User: An arginine juts from one of the target's helices, ringed by acidic side chains of the binder. The target is a DNA binding HTH domain-containing protein from Gammaproteobacteria, possibly just one domain, and the partner is a 94-residue minibinder.

Target: MASPERQALLDALVRHRWQPGPAAQALGISRATLYRRVKQHGIEMPRAKREPACSSHGGNHGPAGSP

Starting binder: SSEPIAEADLAINVAEDIIKDAEQGSNEEALKKEAKEVIEIIIELLQKNYDDEEVKKIIEEKKKLLDGNYDDIIKALKVLLEILKELLEKLAAQ

Backbone model:
Amino acid sequence: MASPERQALLDALVRHRWQPGPAAQALGISRATLYRRVKQHGIEMPRAKREPACSSHGGNHGPAGSP
Amino acid sequence: SSEPIAEADLAINVAEDIIKDAEQGSNEEALKKEAKEVIEIIIELLQKNYDDEEVKKIIEEKKKLLDGNYDDIIKALKVLLEILKELLEKLAAQ
């Protein structure tokens, strides 16, 4: 079974288009901590390249982020 | 089989975010601490996956800068980031 922490990490990464800065900010942790937790839980980024932010909503921190 | 690629890709993006913040003049004390942690992450990845004598020499040189000032640490992060990008390209080309 996936742990609650693993699911929270994955949800934040997916929500923020696999951008570690925004994902770490949403989780209230440092980017280095995010990296280590992602590695600890065996989360792998999809091979798809990150898109430039020209047509997507460039989200900063939001108090109740919804997709 | 693609685990080193995924780890390198994430570490590259983390390092790029820190460097972007440094260029924008963000909090140097907090960025220095984060940069040191990310340098250690990148060094681990390079030591495990990049068997190159010049890279080993660069790693030893940059480890000495971890006790240095903010500018030296950000410069060290930039150098190590470029080497990690080289590793990612080599792994992806296999």
């Amino acid at each position: 079974m996936a742990s609650p922490e693993r699911q929270a990490l994955l949800d934040a990464l997916v929500r923020h288009r696999w951008q570690p800065g925004p994902a770490a900010q949403a989780l209230g942790i440092s980017r280095a901590t995010l990296y280590r937790r992602v590695k600890q839980h065996g989360i792998e980024m999809p091979r798809a390249k990150r898109e430039p932010a020209c047509s997507s909503h460039g989200g900063n921190h939001g108090p109740a982020g919804s997709p | 089989s693609s685990e080193p690629i995924a780890e390198a890709d994430l570490a590259i993006n983390v390092a790029e975010d820190i460097i972007k913040d440094a260029e924008q003049g963000s909090n140097e004390e907090a960025l220095k601490k984060e940069a040191k942690e990310v340098i250690e992450i990148i060094i681990e990845l390079l030591q495990k996956n990049y068997d190159d004598e010049e890279v080993k020499k660069i790693i030893e040189e940059k480890k000495k800068l971890l006790d240095g000032n903010y500018d030296d640490i950000i410069k060290a992060l930039k150098v190590l980031l470029e080497i990690l990008k080289e590793l990612l390209e080599k792994l992806a080309a296999q």

How do they fit together?

Model: All structures and outcomes here are computed, not measured, so any effect on binding may be mistaken. That arginine is the target's R31, which forms salt bridges with binder D21 and E34. The binder's first helix lies across target P20, Y35 and V38 and reaches the loop holding E44 and M45, while its second helix covers target A32 and R36.

User: Each round changes the binder and is compared with the running best. What does I41V do?

Model: It is predicted to be harmful. On the second helix, I41 rests against target A32, Y35 and R36. Valine, a carbon shorter, no longer reaches A32, and that probably outweighs a new contact between binder L10 and target M45. The starting design remains the running best.

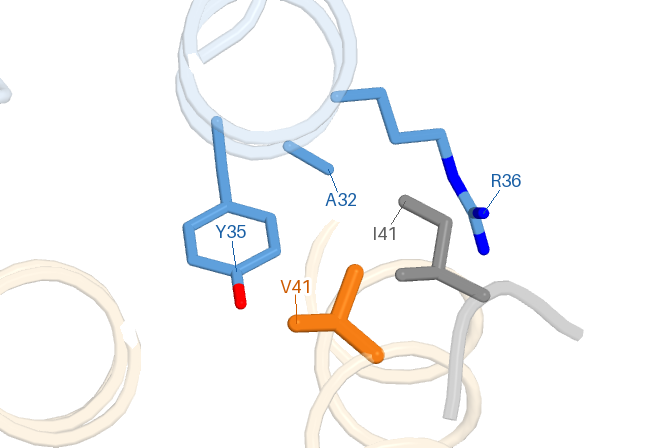
I41V beside target A32, Y35 and R36, with the old side chain gray, the new one orange and target residues blue. Throughout, dashed lines are the polar contacts of just the one model drawn; a bond that most other predictions lack is treated as absent in the text.

User: And D17E?

Model: The modelled interface improves. D17, on the first helix, hydrogen-bonds to the backbone of target G21 and leans on R31. Glutamate keeps both, adds contact with target P20 and forms a salt bridge with R31. Its extra methylene seems to let the acid serve both backbone and arginine. D17E enters the running best.

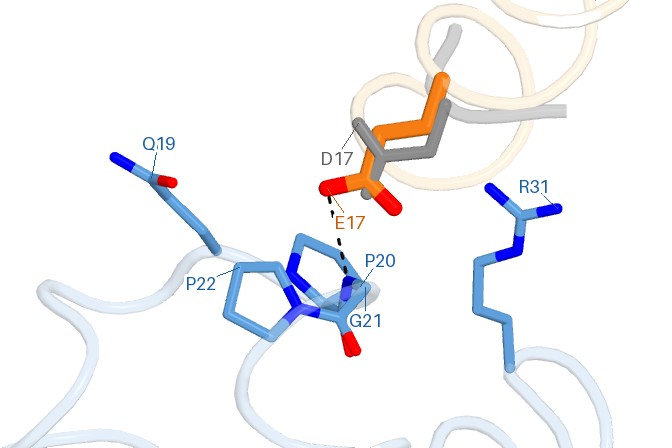
D17E with target P20, G21 and R31.

User: What about A11W?

Model: That is a large predicted loss. The first helix's small A11 sits against target Y35. Tryptophan lies against target A32 and R36 instead, and the binder repositions, gaining some contacts but losing those of its A6, E7 and L10 with target E44, K39 and P20, respectively. The ring is probably too bulky for so close an approach, and A11 stays.

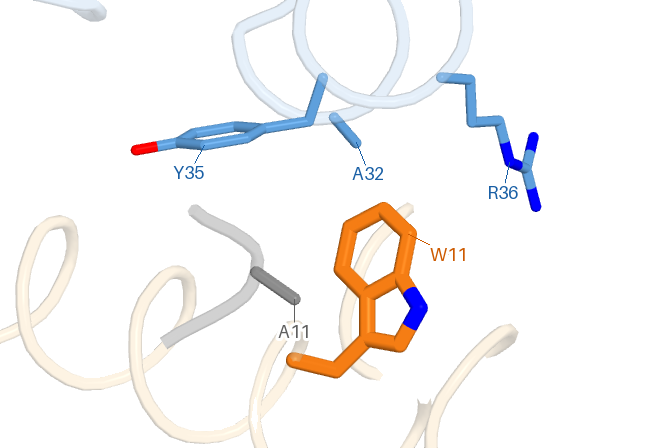
A11W with target A32, Y35 and R36.

User: How do L10I and E34D fare together?

Model: The pair is far inferior by the score and is dropped. L10, on the first helix, nestles among target P20, Y35 and V38. Isoleucine keeps Y35 and finds M45 but loses P20 and V38. On the second helix, D34 still forms a salt bridge with target R31, though the binder settles differently. Branching near the backbone may fit poorly at 10, or the shorter acid may pull the binder out of place; this round cannot separate them.

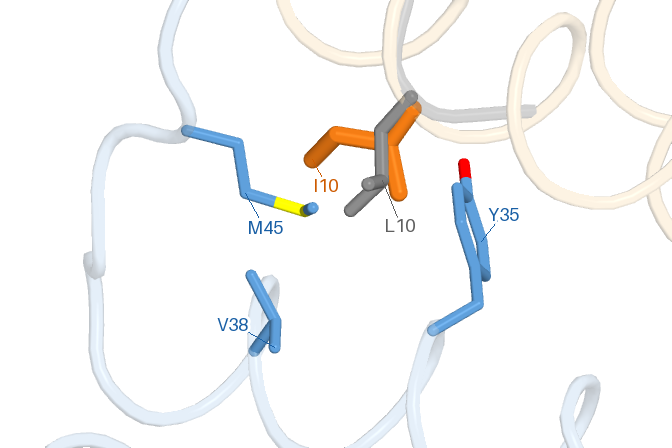
L10I with target Y35, V38 and M45, the old binder overlaid on the new pose.

User: What happens with V14A and E17S?

Model: The modelled interface deteriorates sharply, so neither is kept. V14, on the first helix, lies against target P20 and R31, which alanine only grazes. Serine at 17 hydrogen-bonds to R31 but gives up the salt bridge, the G21 hydrogen bond and the P20 contact, and the binder moves. Both changes shrink side chains over the same patch, so either could be responsible.

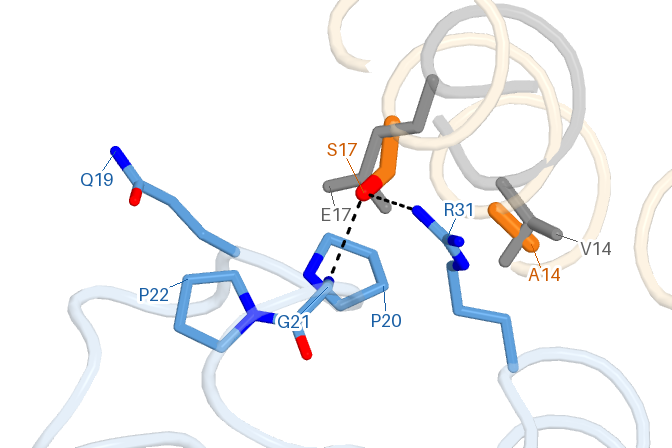
V14A and E17S with target P20, G21 and R31.

User: What does the binder's L31M do?

Model: It is predicted to be harmless, with no clear benefit. Leucine and methionine alike only brush target R31 from the second helix. Binder D9 and N13 pick up contacts with target R47 and R50, without moving the result. The running best keeps leucine.

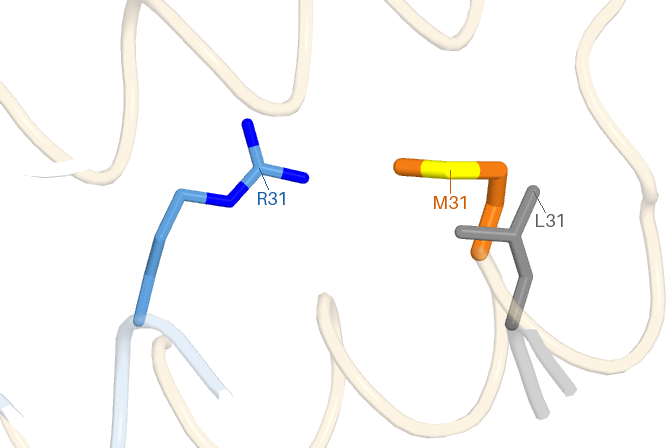
Binder L31M near target R31.

User: And E34A?

Model: It is predicted to be very harmful. Alanine removes the carboxylate that pairs with target R31, and the binder can no longer be placed reliably. With no other change involved, this suggests the salt bridge anchors the second helix. E34 stays.

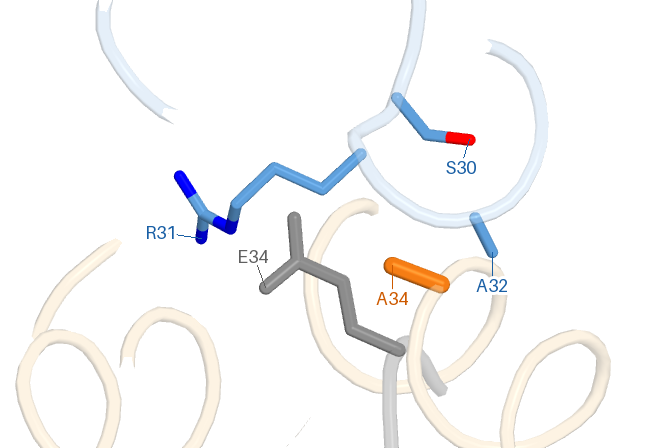
E34A with target S30, R31 and A32.

User: What about E17V?

Model: By the score it is far inferior, and no dependable arrangement of the complex emerges. Valine's side chain can neither hydrogen-bond to the backbone of target G21 nor pair with R31, as glutamate does. Position 17 appears to need an acid, preferably the longer one, and E17 is retained.

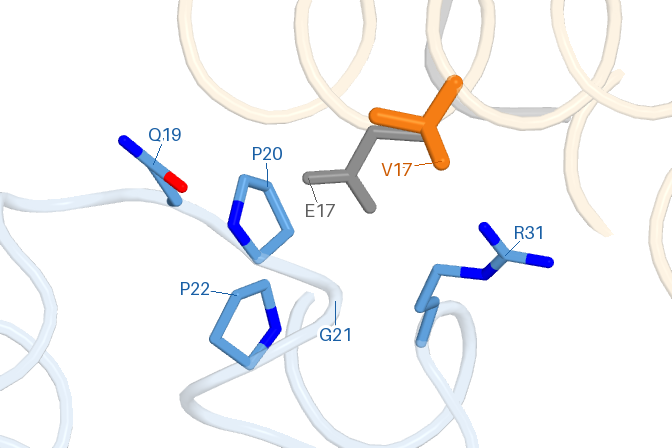
E17V, laid onto the earlier design's pose, with target P20, G21 and R31.

User: How does E7A do combined with E34A?

Model: The result is a large predicted loss, and both are discarded. E7 lies against target K39 from the first helix, and E34 pairs with target R31; without them the binder's placement is uncertain. Since E34A does that on its own, the round says little about position 7.

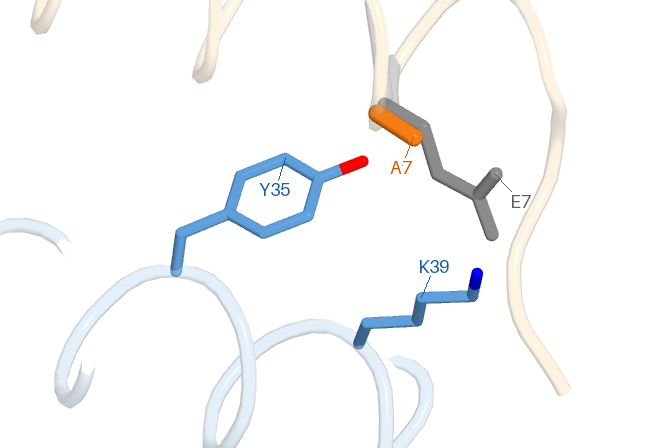
E7A, laid onto the earlier design's pose, with target Y35 and K39.

User: And E7Y with the binder's E44Y?

Model: The modelled interface deteriorates. Y7 keeps the contact with target K39 and adds Y35. On the binder's second helix, E44 has no consistent partner at this stage, and tyrosine there only skims K39. Small gains appear elsewhere, but binder I41 loses target A32. Removing acids near a basic surface may be costly, though neither change is isolated. The running best is unchanged.

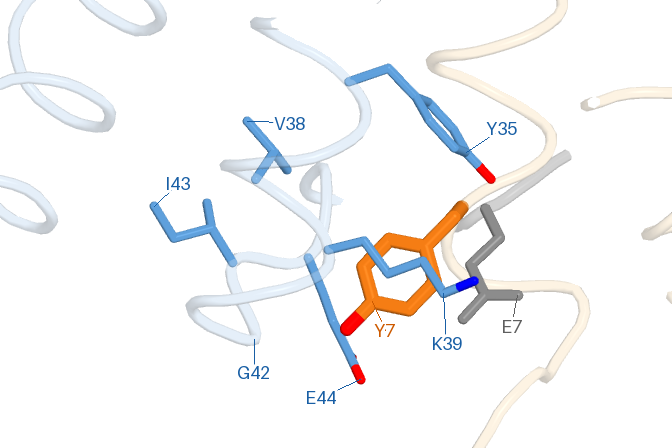
E7Y with target Y35, V38 and K39, the old binder overlaid on the new pose.

User: What does E7D do?

Model: It comes out about level by the score. Like glutamate, aspartate lies against target K39, and it adds a salt bridge there and contact with Y35. These bring no clear advantage, so either acid seems acceptable, and E7 stays.

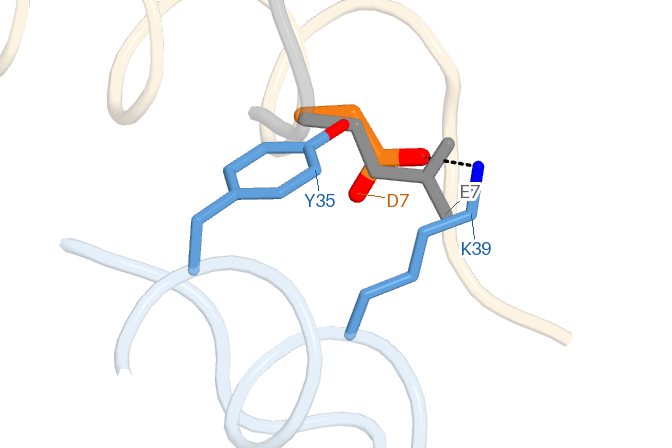
E7D with target Y35 and K39.

User: And E3D?

Model: That change is predicted to be very harmful. At the start of the first helix, E3 sits near the like charge of target E44, whereas aspartate lightly touches target M45 and R47. The contacts do not explain so large an effect. E3 is kept.

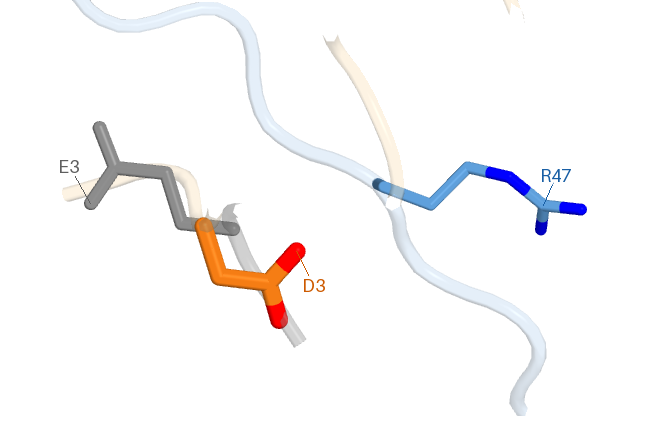
E3D near target R47, the old binder overlaid on the new pose.

User: What about A6R with Q24A?

Model: Together they give a predicted gain. A6 merely rests against the target's E44, while arginine adds a salt bridge to that acid. Along the same helix, binder D9 gains contacts with target R47 and R50, and I12 with R50. Position 24 has no lasting target contact before or after. The new charge pair is a plausible cause, but neither change is tested alone. Both join the running best.

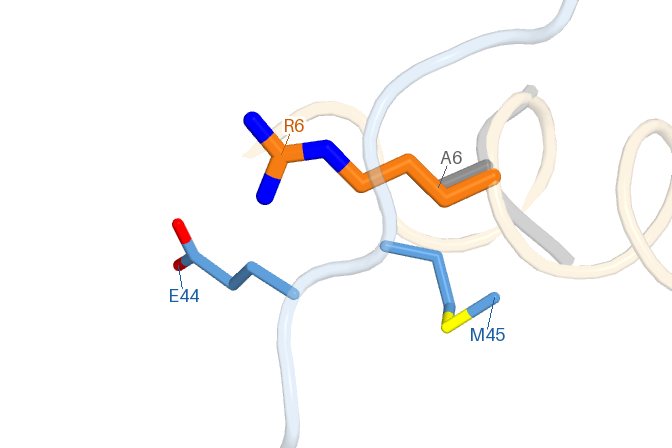
A6R with target E44 and M45, the old binder overlaid on the new pose.

User: What happens with V14I?

Model: It is superior by the score and is carried forward. Isoleucine meets the same partners as valine, target P20 and R31. Its extra carbon presumably fills the space between the proline ring and the arginine's stem more fully, which is consistent with alanine hardly reaching them.

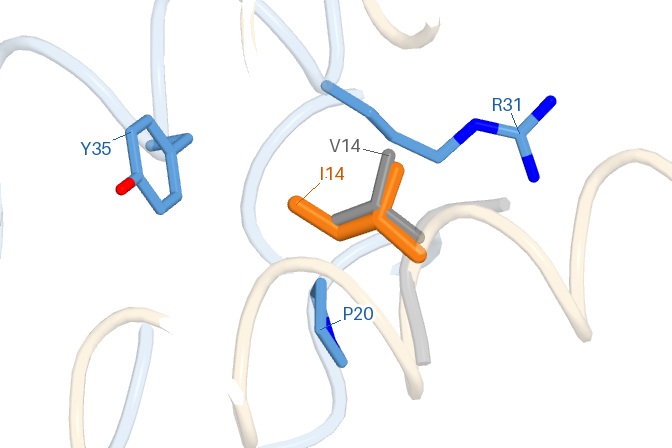
V14I with target P20, R31 and Y35.

User: And L10V with the binder's E44A?

Model: The modelled interface deteriorates greatly, and both are dropped. L10 now touches target P20, Y35, V38 and M45; valine loses P20 and V38, as isoleucine did. Binder E44 by now forms a salt bridge with target R36, which alanine removes. Binder I5 and E17 also lose packing against target R47 and R31. Leucine's shape may matter, but both substitutions at 10 come with another change.

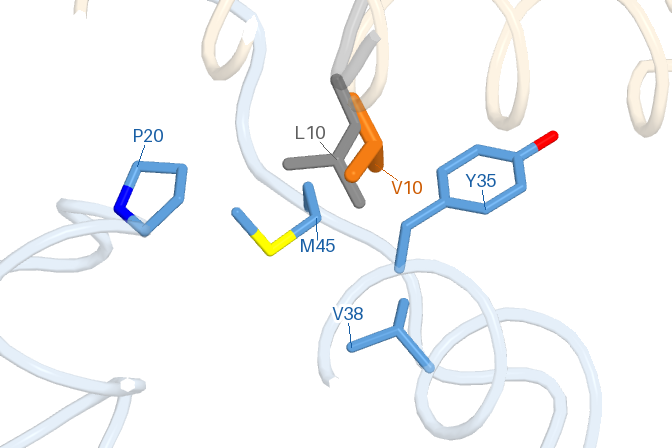
L10V with target P20, Y35, V38 and M45.

User: How about D9F with the binder's E44D?

Model: They amount to a predicted loss. From the first helix, D9 forms salt bridges with target R47 and R50 and a hydrogen bond to the backbone of A48. Phenylalanine trades all this for contact with target M45. The shorter binder D44 loses target R36 and only grazes K39. Either loss of charge pairing could account for the result, and neither change is kept.

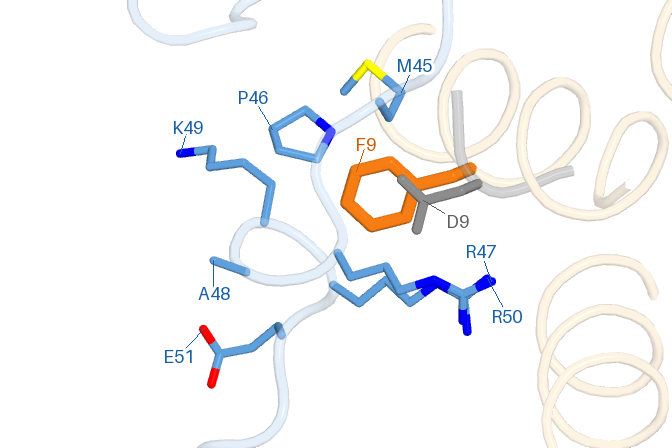
D9F with target M45, R47, A48 and R50.

User: What does E29A do?

Model: It is predicted to be harmless, leaving things about even. Neither side chain at this second-helix position makes sustained contact with the target, so the running best keeps E29.

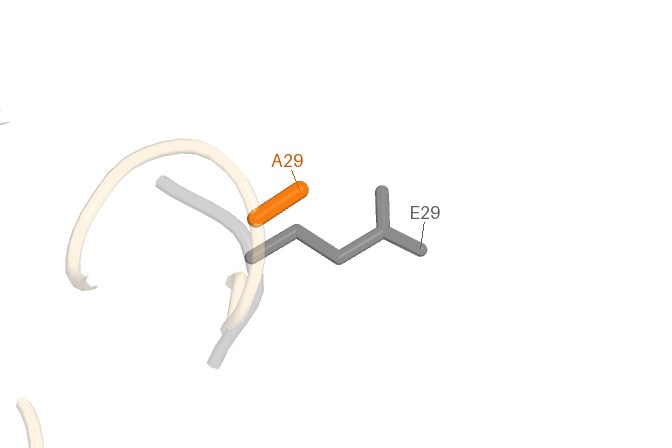
E29A, with no target residue close enough to be drawn.

User: Which design is best overall?

Model: The one carrying A6R, V14I, E17 from D17E, and Q24A. It is far superior to the start by the score, and its interface is predicted with confidence.

Final binder: SSEPIREADLAINIAEEIIKDAEAGSNEEALKKEAKEVIEIIIELLQKNYDDEEVKKIIEEKKKLLDGNYDDIIKALKVLLEILKELLEKLAAQ

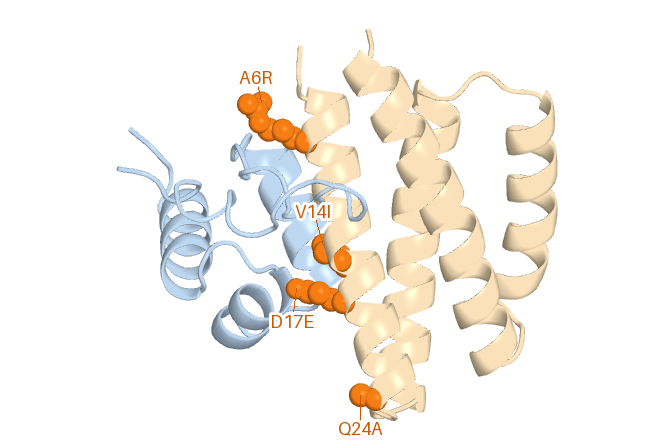
The final complex, target pale blue and binder pale orange, with side chains that differ from the start as orange spheres.

User: What does this target want from a binder?

Model: The predictions favor acids around target R31, above all glutamates at binder 17 and 34, with D21 alongside. They favor close hydrophobic packing on the patch from target P20 to Y35 and A32: isoleucine at binder 14 and 41, a small residue at 11, and probably leucine at 10.

Support is less direct for charge matching at the edges: binder D9 facing target R47 and R50, binder E44 facing target R36, an acid at 7 near target K39, and R6 beside target E44, although the final model shows that last pair touching without a salt bridge. Binder positions 29 and 31 tolerate the changes tried.

The predictions argue against removing the acids at 17 or 34, putting a large ring at 11, shortening 41 and, for reasons unclear, placing aspartate at 3.